# Shaping a minibinder against a UPF0102 protein

The target is UPF0102 protein A3H86_03655 from Candidatus Roizmanbacteria: MFNRYKVGQLGEDYAKTYLQDKGYRIVAQHHTSQWGELDIVAKKSNKLVFIEVKTRVGLGKGYPFEAVTRTKVRHLMRSIQYFLLKNDYRGYKLSLDVVSVLLNQDYTLKQIKHYETLLPNL

The starting design is a helical minibinder of 69 residues: QELEELKLEKILLAFMILIAYIESGDPNPEKAKKVYSLASKIMAIGLESEEEIEEFEELLKELREVVSQ

Modelled complex:
Amino acid sequence: MFNRYKVGQLGEDYAKTYLQDKGYRIVAQHHTSQWGELDIVAKKSNKLVFIEVKTRVGLGKGYPFEAVTRTKVRHLMRSIQYFLLKNDYRGYKLSLDVVSVLLNQDYTLKQIKHYETLLPNL
Amino acid sequence: QELEELKLEKILLAFMILIAYIESGDPNPEKAKKVYSLASKIMAIGLESEEEIEEFEELLKELREVVSQ
């Protein structure tokens, strides 16, 4: 049985393969700053996409809705702003996506869902 | 500028609510479609007029209610 860290890495590897098969180019993975980690940053055409990967195994269910705080929002914001400061992507359209990875109990892939947000110009 | 940062913070709030919903593993497909639709609308709204601010707050309230059951 994998610990949570290894499960997360496996989910990100599945998400990466899925995105590459869809024509995305991965430009960063596990991008760490003082505010936290960006899971995957990818691009497709003139779109730069920040992707959060959420991985679950089996029938586990939890609902941490109360965990969404202003501090966490600001940390994600700072992480994105820092990435854009250090990497020149001026002129790109930005997108925030979630890739949901559901694994079987034996850690094989059961389902991937890609939730794309069609952001207006910022 | 402070306005652009407020818009980004609004977008990220809706995005993080969507993430929390997906992470919950709720299997209801109609609820999933509604949550995604509401989050997408919230992320698209400007915050330049009083009407837009009110619409944002109403949609955010609806999103929180839907994700709560």

The binder's first helix lies across a largely hydrophobic site, formed by the target's helical Val73, Leu76 and Met77 and its strand residues Leu96, Val98 and Tyr115. Charged target residues, including Arg70 and Arg78, border this patch. The binder's second helix reaches the strand around Tyr115, and its third meets the target's Phe65.

All structures and effects on binding here are a prediction model's plausible guesses, not measurements. Each variant is built on the best design so far, the incumbent, and compared with it.

## 1. Positions 20 and 23

Q: What happens on changing alanine 20 to glycine and glutamate 23 to asparagine? In the first helix, Ala20 grazes the target's Tyr63, Pro64, Phe65 and Val68, while Glu23 brushes its Lys54, Arg56 and Gly62.

A: The variant is about as likely to bind, by the model, and the starting design stays. Gly20 keeps only a faint touch on Phe65, and Asn23 rests against Lys54. Either these light contacts matter little or the substitutions offset each other.

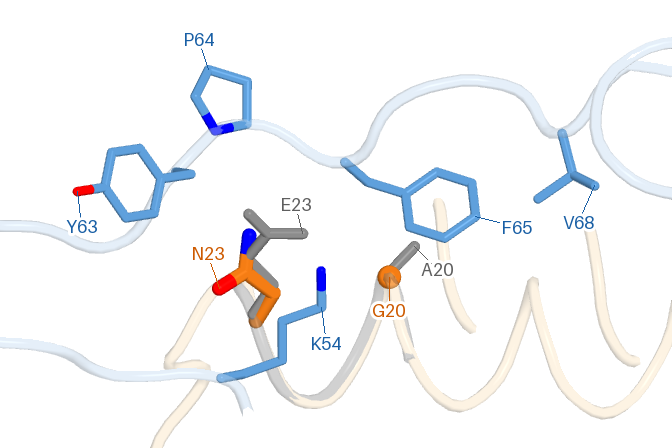
Alanine 20 to glycine and glutamate 23 to asparagine near the target's Lys54, Tyr63 and Phe65, with old side chains gray, new ones orange and target residues blue. In every panel, a dashed line is a polar contact in that particular model; the description keeps to bonds found in a majority of the models.

## 2. Position 21

Q: Tyr21, in the first helix, has no consistent contact with the target. What does tyrosine 21 to phenylalanine do?

A: It gives what is expected to be a stronger binder, which becomes the incumbent. Phe21 lightly touches the target's Phe65, and the binder's Ile17 picks up Val68, though some packing from the other helices is lost. Removing the hydroxyl may make the ring a better neighbour for this hydrophobic spot.

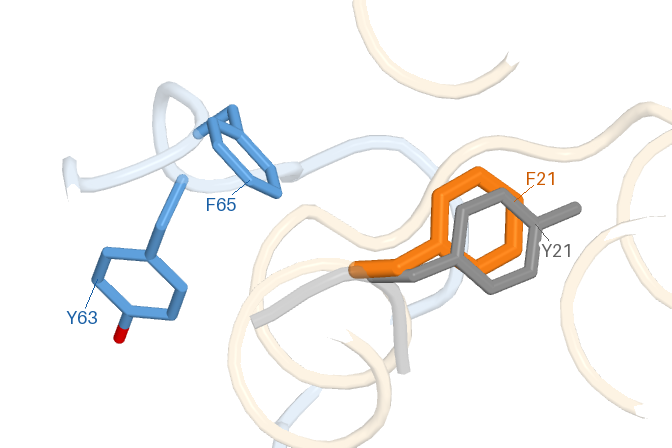
Tyrosine 21 to phenylalanine, with the target's Tyr63 and Phe65.

## 3. Position 9

Q: In the incumbent, Glu9 of the first helix lies against the target's Met77. How does glutamate 9 to aspartate fare?

A: By the model, this variant is far less likely to bind, and no reliable placement emerges. Aspartate keeps the charge but is a carbon shorter and less comfortable in helices. It may fall short of Met77 and the nearby target arginines.

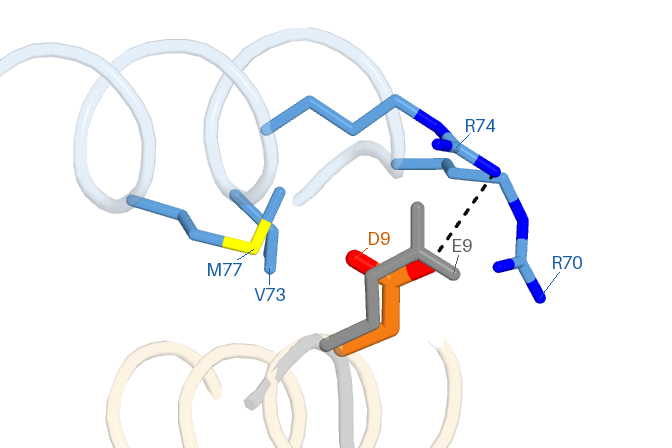
Glutamate 9 to aspartate, with the target's Arg70, Val73, Arg74 and Met77.

## 4. Position 21

Q: Phe21 just reaches the target's Phe65. What follows from phenylalanine 21 to tryptophan?

A: A much weaker binder is expected, and the model cannot dock it with confidence. The larger double ring might crowd Phe65 or the binder's own helices, but so faint an original contact does little to explain the drop.

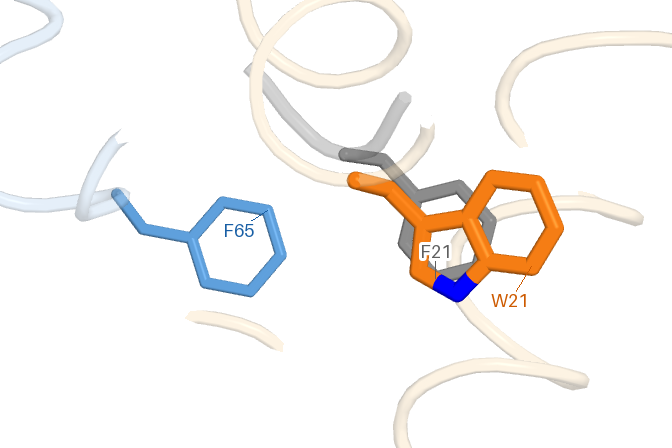
Phenylalanine 21 to tryptophan beside the target's Phe65.

## 5. Position 36

Q: Tyr36, in the second helix, leans on the target's Tyr115 and hydrogen bonds to the backbone of Glu116. What about tyrosine 36 to tryptophan?

A: The variant is less likely to bind, by the model. Trp36 contacts both Tyr115 and Glu116, and the binder's Glu23 gains a salt bridge to Lys54, but the backbone hydrogen bond disappears. The extra packing apparently cannot replace a well-placed hydroxyl.

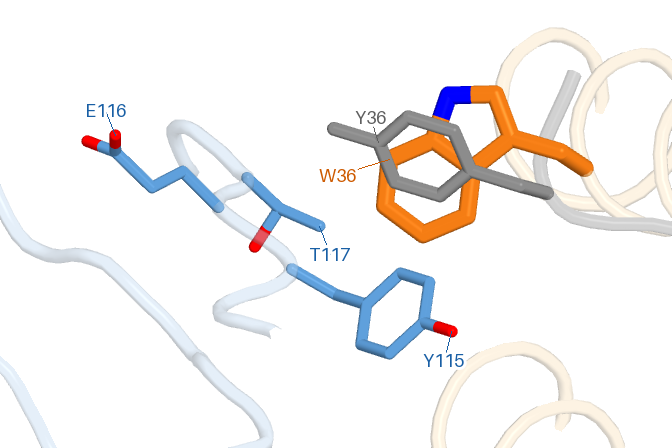
Tyrosine 36 to tryptophan, with the target's Tyr115, Glu116 and Thr117.

## 6. Position 23

Q: The incumbent's Glu23 rests against the target's Lys54. What is the effect of glutamate 23 to tryptophan?

A: This is expected to be a far weaker binder, with no dependable pose. Asparagine was tolerated here alongside Gly20, so lost charge may not be the whole story. A bulky ring probably fits poorly into this polar corner.

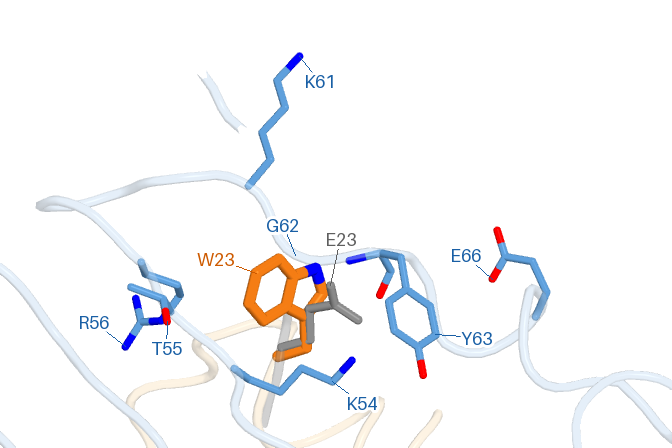
Glutamate 23 to tryptophan among the target's Lys54, Arg56, Tyr63 and Glu66.

## 7. Position 36

Q: Tyr36 offers its ring to the target's Tyr115 and a hydrogen bond to the Glu116 backbone. How does tyrosine 36 to asparagine compare?

A: The model rates it less likely to bind. Asn36 makes no lasting target contact, presumably because it is too short. Both replacements lose the hydrogen bond, which suggests that tyrosine's combination of reach and a polar tip suits this spot.

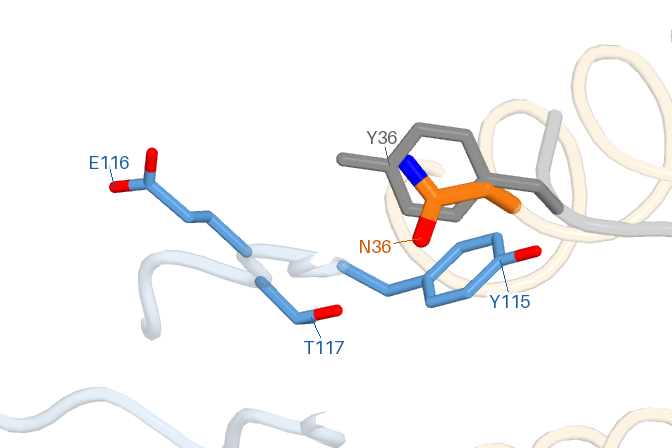
Tyrosine 36 to asparagine, with the target's Tyr115, Glu116 and Thr117.

## 8. Position 21

Q: What comes of phenylalanine 21 to leucine, where the ring now skims the target's Phe65?

A: The result is far less likely to bind, by the model, which finds no convincing complex. Leucine is hydrophobic too, so greasiness alone seems insufficient. The flat ring's shape may be what counts.

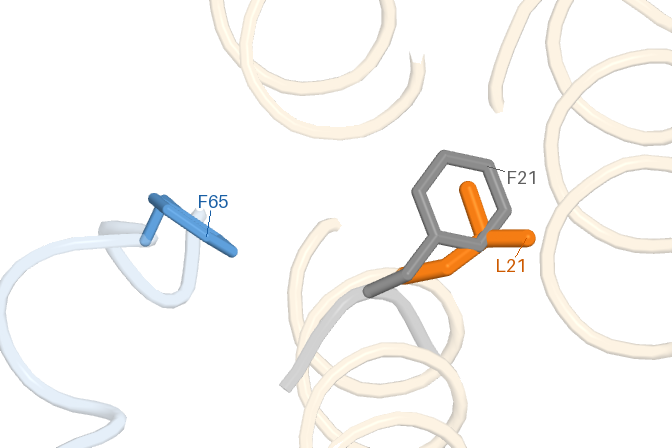
Phenylalanine 21 to leucine beside the target's Phe65.

## 9. Positions 20 and 22

Q: Ala20 sits against the target's Phe65, and Ile22, also in the first helix, against its Val98 and Tyr115. What happens with alanine 20 to leucine plus isoleucine 22 to arginine?

A: The pair is expected to make a weaker binder. Leu20 spreads over Tyr63, Phe65 and Val68, while Arg22 only grazes Tyr115. The binder moves, gaining contact with Arg70 and Val73 as its Leu12 leaves Leu76. Added bulk at 20 or a charge facing the hydrophobic strand could be responsible, and this variant cannot separate them.

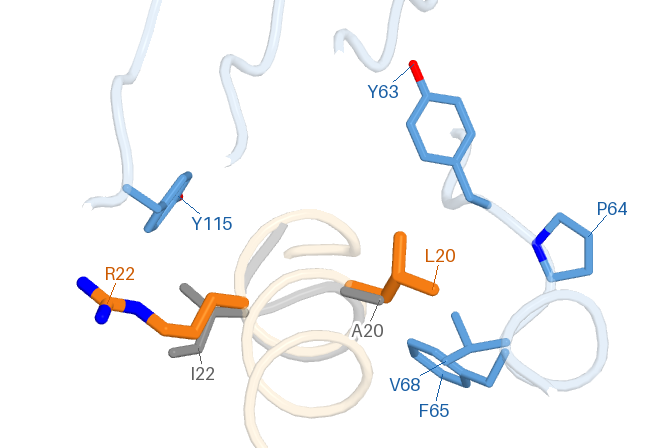
Alanine 20 to leucine and isoleucine 22 to arginine near the target's Tyr63, Phe65, Val68 and Tyr115, with the old binder laid onto the new pose.

## 10. Positions 7 and 23

Q: Lys7, early in the first helix, makes no regular target contact, and Glu23 lies on the target's Lys54. How do lysine 7 to isoleucine and glutamate 23 to arginine do together?

A: The model makes this variant much less likely to bind and leaves its placement uncertain. Arg23 could be repelled by Lys54, though the loss of a charged residue at 7 may also contribute.

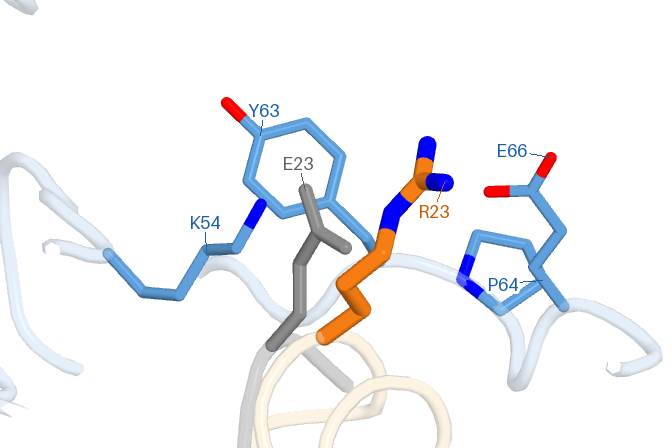
Glutamate 23 to arginine near the target's Lys54, Tyr63 and Glu66, with the variant laid onto the earlier design's pose.

## 11. Position 15

Q: Midway along the first helix, Phe15 nestles among the target's Glu52, Leu76, Leu96, Asp97 and Val98. What does phenylalanine 15 to leucine bring?

A: A far weaker binder is expected. The pose changes, and Leu15 lands on Thr117. The binder's Leu8 trades Gln81 for Pro120, and its Leu12 leaves Leu76 for Val73 and Leu119. Leucine seems not to hold the ring's place, and the new arrangement apparently does not compensate.

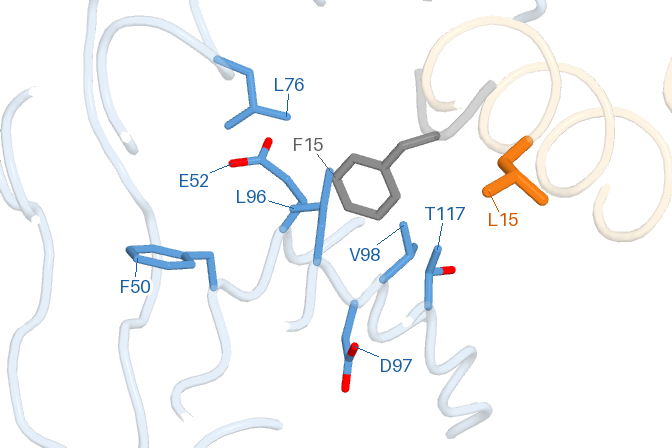
Phenylalanine 15 to leucine, with the target's Glu52, Leu76, Leu96, Val98 and Thr117.

## 12. Position 21

Q: With Phe21 in light contact with the target's Phe65, how does phenylalanine 21 to valine turn out?

A: By the model it is much less likely to bind, and no trustworthy pose appears. Valine is short and, being branched near the backbone, a poor helix former. Taken with leucine and tryptophan, it points to a preference for a single aromatic ring, perhaps partly for the binder's own packing.

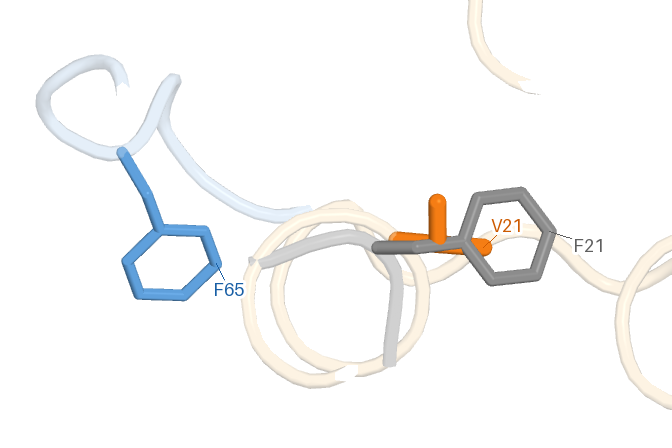
Phenylalanine 21 to valine beside the target's Phe65.

## 13. Positions 15 and 23

Q: Phe15 occupies the pocket by the target's Leu76, Leu96 and Val98, and Glu23 touches its Lys54. What results from phenylalanine 15 to glutamate with glutamate 23 to alanine?

A: This variant is expected to bind far more weakly, and the model cannot settle on a complex. A carboxylate among hydrophobic residues, close to the target's acidic Glu52 and Asp97, is a plausible cause. The role of Ala23 remains untested on its own.

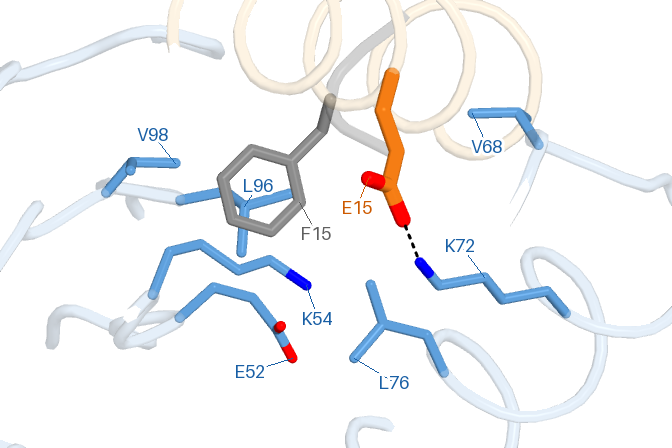
Phenylalanine 15 to glutamate, with the target's Glu52, Leu76, Leu96 and Val98.

## 14. Positions 12 and 67

Q: Leu12, in the first helix, contacts the target's Leu76, Met77 and Leu96, while Val67, in the third, meets its Phe65. What about leucine 12 to isoleucine and valine 67 to alanine?

A: Together they are more likely to bind, by the model, and both join Phe21 in the new incumbent. Ile12 keeps Leu76 and Met77 but exchanges Leu96 for Val73, and Ala67 still touches Phe65. Isoleucine may match the target helix better, or alanine may steady the binder's third helix; neither can be credited alone.

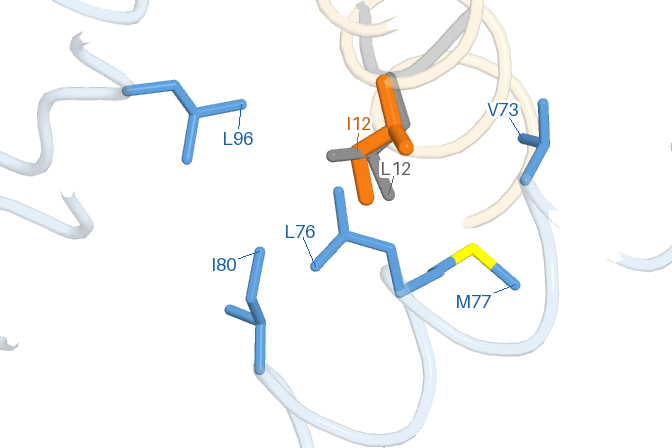
Leucine 12 to isoleucine, with the target's Val73, Leu76, Met77 and Leu96.

## 15. Position 15

Q: In this incumbent, Phe15 still contacts the target's Glu52, Leu76, Leu96, Asp97 and Val98. How does phenylalanine 15 to leucine fare alongside Ile12 and Ala67?

A: It is again expected to be a much weaker binder. This time Leu15 stays by Leu96 and Val98 but misses the rest of the pocket. The binder's Met16 also loses Leu76, and its Ile19 loses Glu52. A partly filled pocket may loosen the neighbouring packing without offering anything in return.

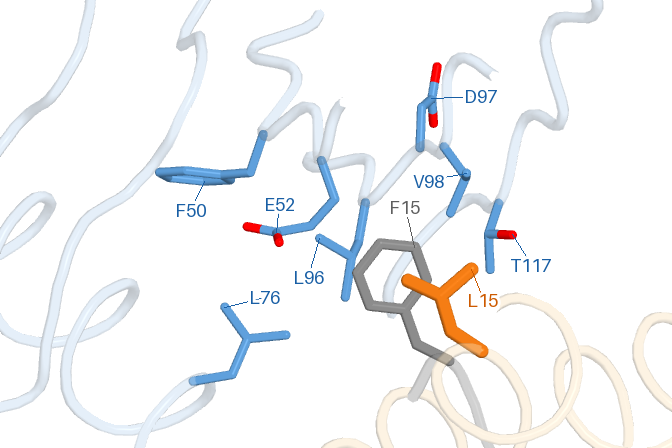
Phenylalanine 15 to leucine, with the target's Glu52, Leu76, Leu96, Asp97 and Val98.

## 16. Positions 23 and 67

Q: Glu23 now lies on the target's Tyr63, close to the like charge of Glu66, and Ala67 touches Phe65. What follows from glutamate 23 to histidine and alanine 67 to asparagine?

A: The variant is far less likely to bind, by the model. His23 contacts Lys54 and Tyr63, Asn67 keeps Phe65, and the binder's Met43 gains Leu96, so the contacts do not explain the fall. A polar amide may suit Phe65 poorly, or a ring at 23 may be awkward.

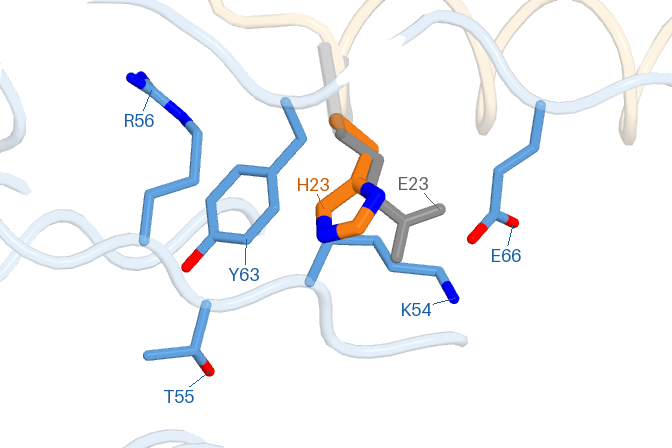
Glutamate 23 to histidine, with the target's Lys54, Arg56, Tyr63 and Glu66.

## 17. Position 15

Q: Phe15 sits among the target's Glu52, Leu76, Leu96, Asp97 and Val98. What does phenylalanine 15 to alanine do?

A: This variant is expected to be a stronger binder and becomes the incumbent. The binder shifts, bringing Ala15 onto Thr117, Leu8 onto Leu119 and Pro120, and Glu9 onto Arg74, while Ile12 gives up Leu76. Movement alone cannot be the reason, since Leu15 also reached Thr117 in variant 11. Perhaps the small methyl group lets the helix settle closely where leucine is too bulky.

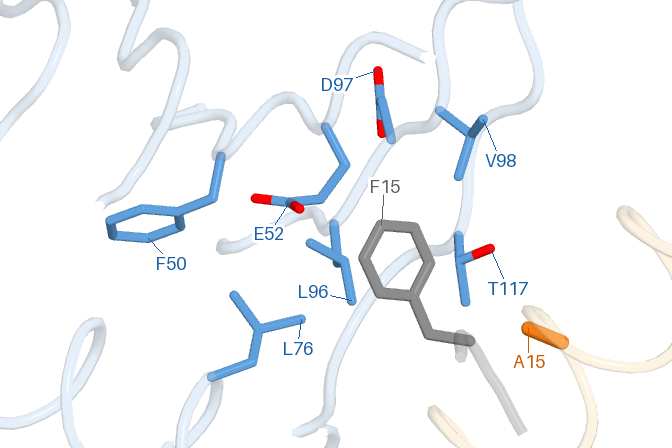
Phenylalanine 15 to alanine, with the target's Leu76, Leu96, Val98 and Thr117.

## The resulting design

Variant 17 is the best overall: QELEELKLEKIILAAMILIAFIESGDPNPEKAKKVYSLASKIMAIGLESEEEIEEFEELLKELREVASQ

It carries leucine 12 to isoleucine, phenylalanine 15 to alanine, tyrosine 21 to phenylalanine and valine 67 to alanine. By the model, it is far more likely to bind than the starting design, and its interface is predicted with confidence.

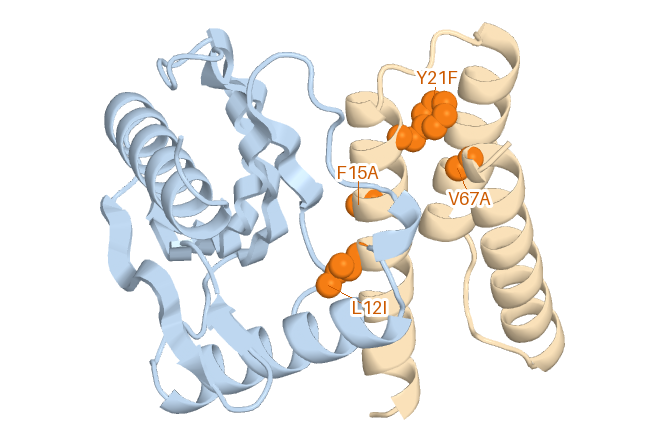
The whole final complex, with the target pale blue, the binder pale orange and side chains that differ from the start as orange spheres.

## What this target wants

The predictions favor a first helix with an aliphatic face. The binder's Leu8, Ile11, Ile12 and Leu13 cover the target's Val73, Met77, Leu96, Leu119 and Pro120. Further along, Met16 and Ile17 meet Val68, and Ile19 and Ile22 lie on the strand at Tyr115. Alanines at 20 and 67 sit against Phe65.

Glutamates secure the edges in the final model. The binder's Glu9 pairs with Arg70 and Arg74, and its Glu57 with Arg70. Its Glu23 pairs with Arg56 and Lys113 and hydrogen bonds to Ser100 and Tyr115.

At binder position 15, the predictions favor alanine, with phenylalanine workable in a different pose. They prefer phenylalanine at 21 despite its slight contact, and tyrosine at 36, although that was tested only before the final shift.

They disfavor aspartate at 9, leucine at 15, tryptophan at 23, tryptophan or asparagine at 36, and tryptophan, leucine or valine at 21. Glutamate at 15, arginine at 22 or 23, and histidine at 23 are also suspect, though each was tried only alongside another substitution.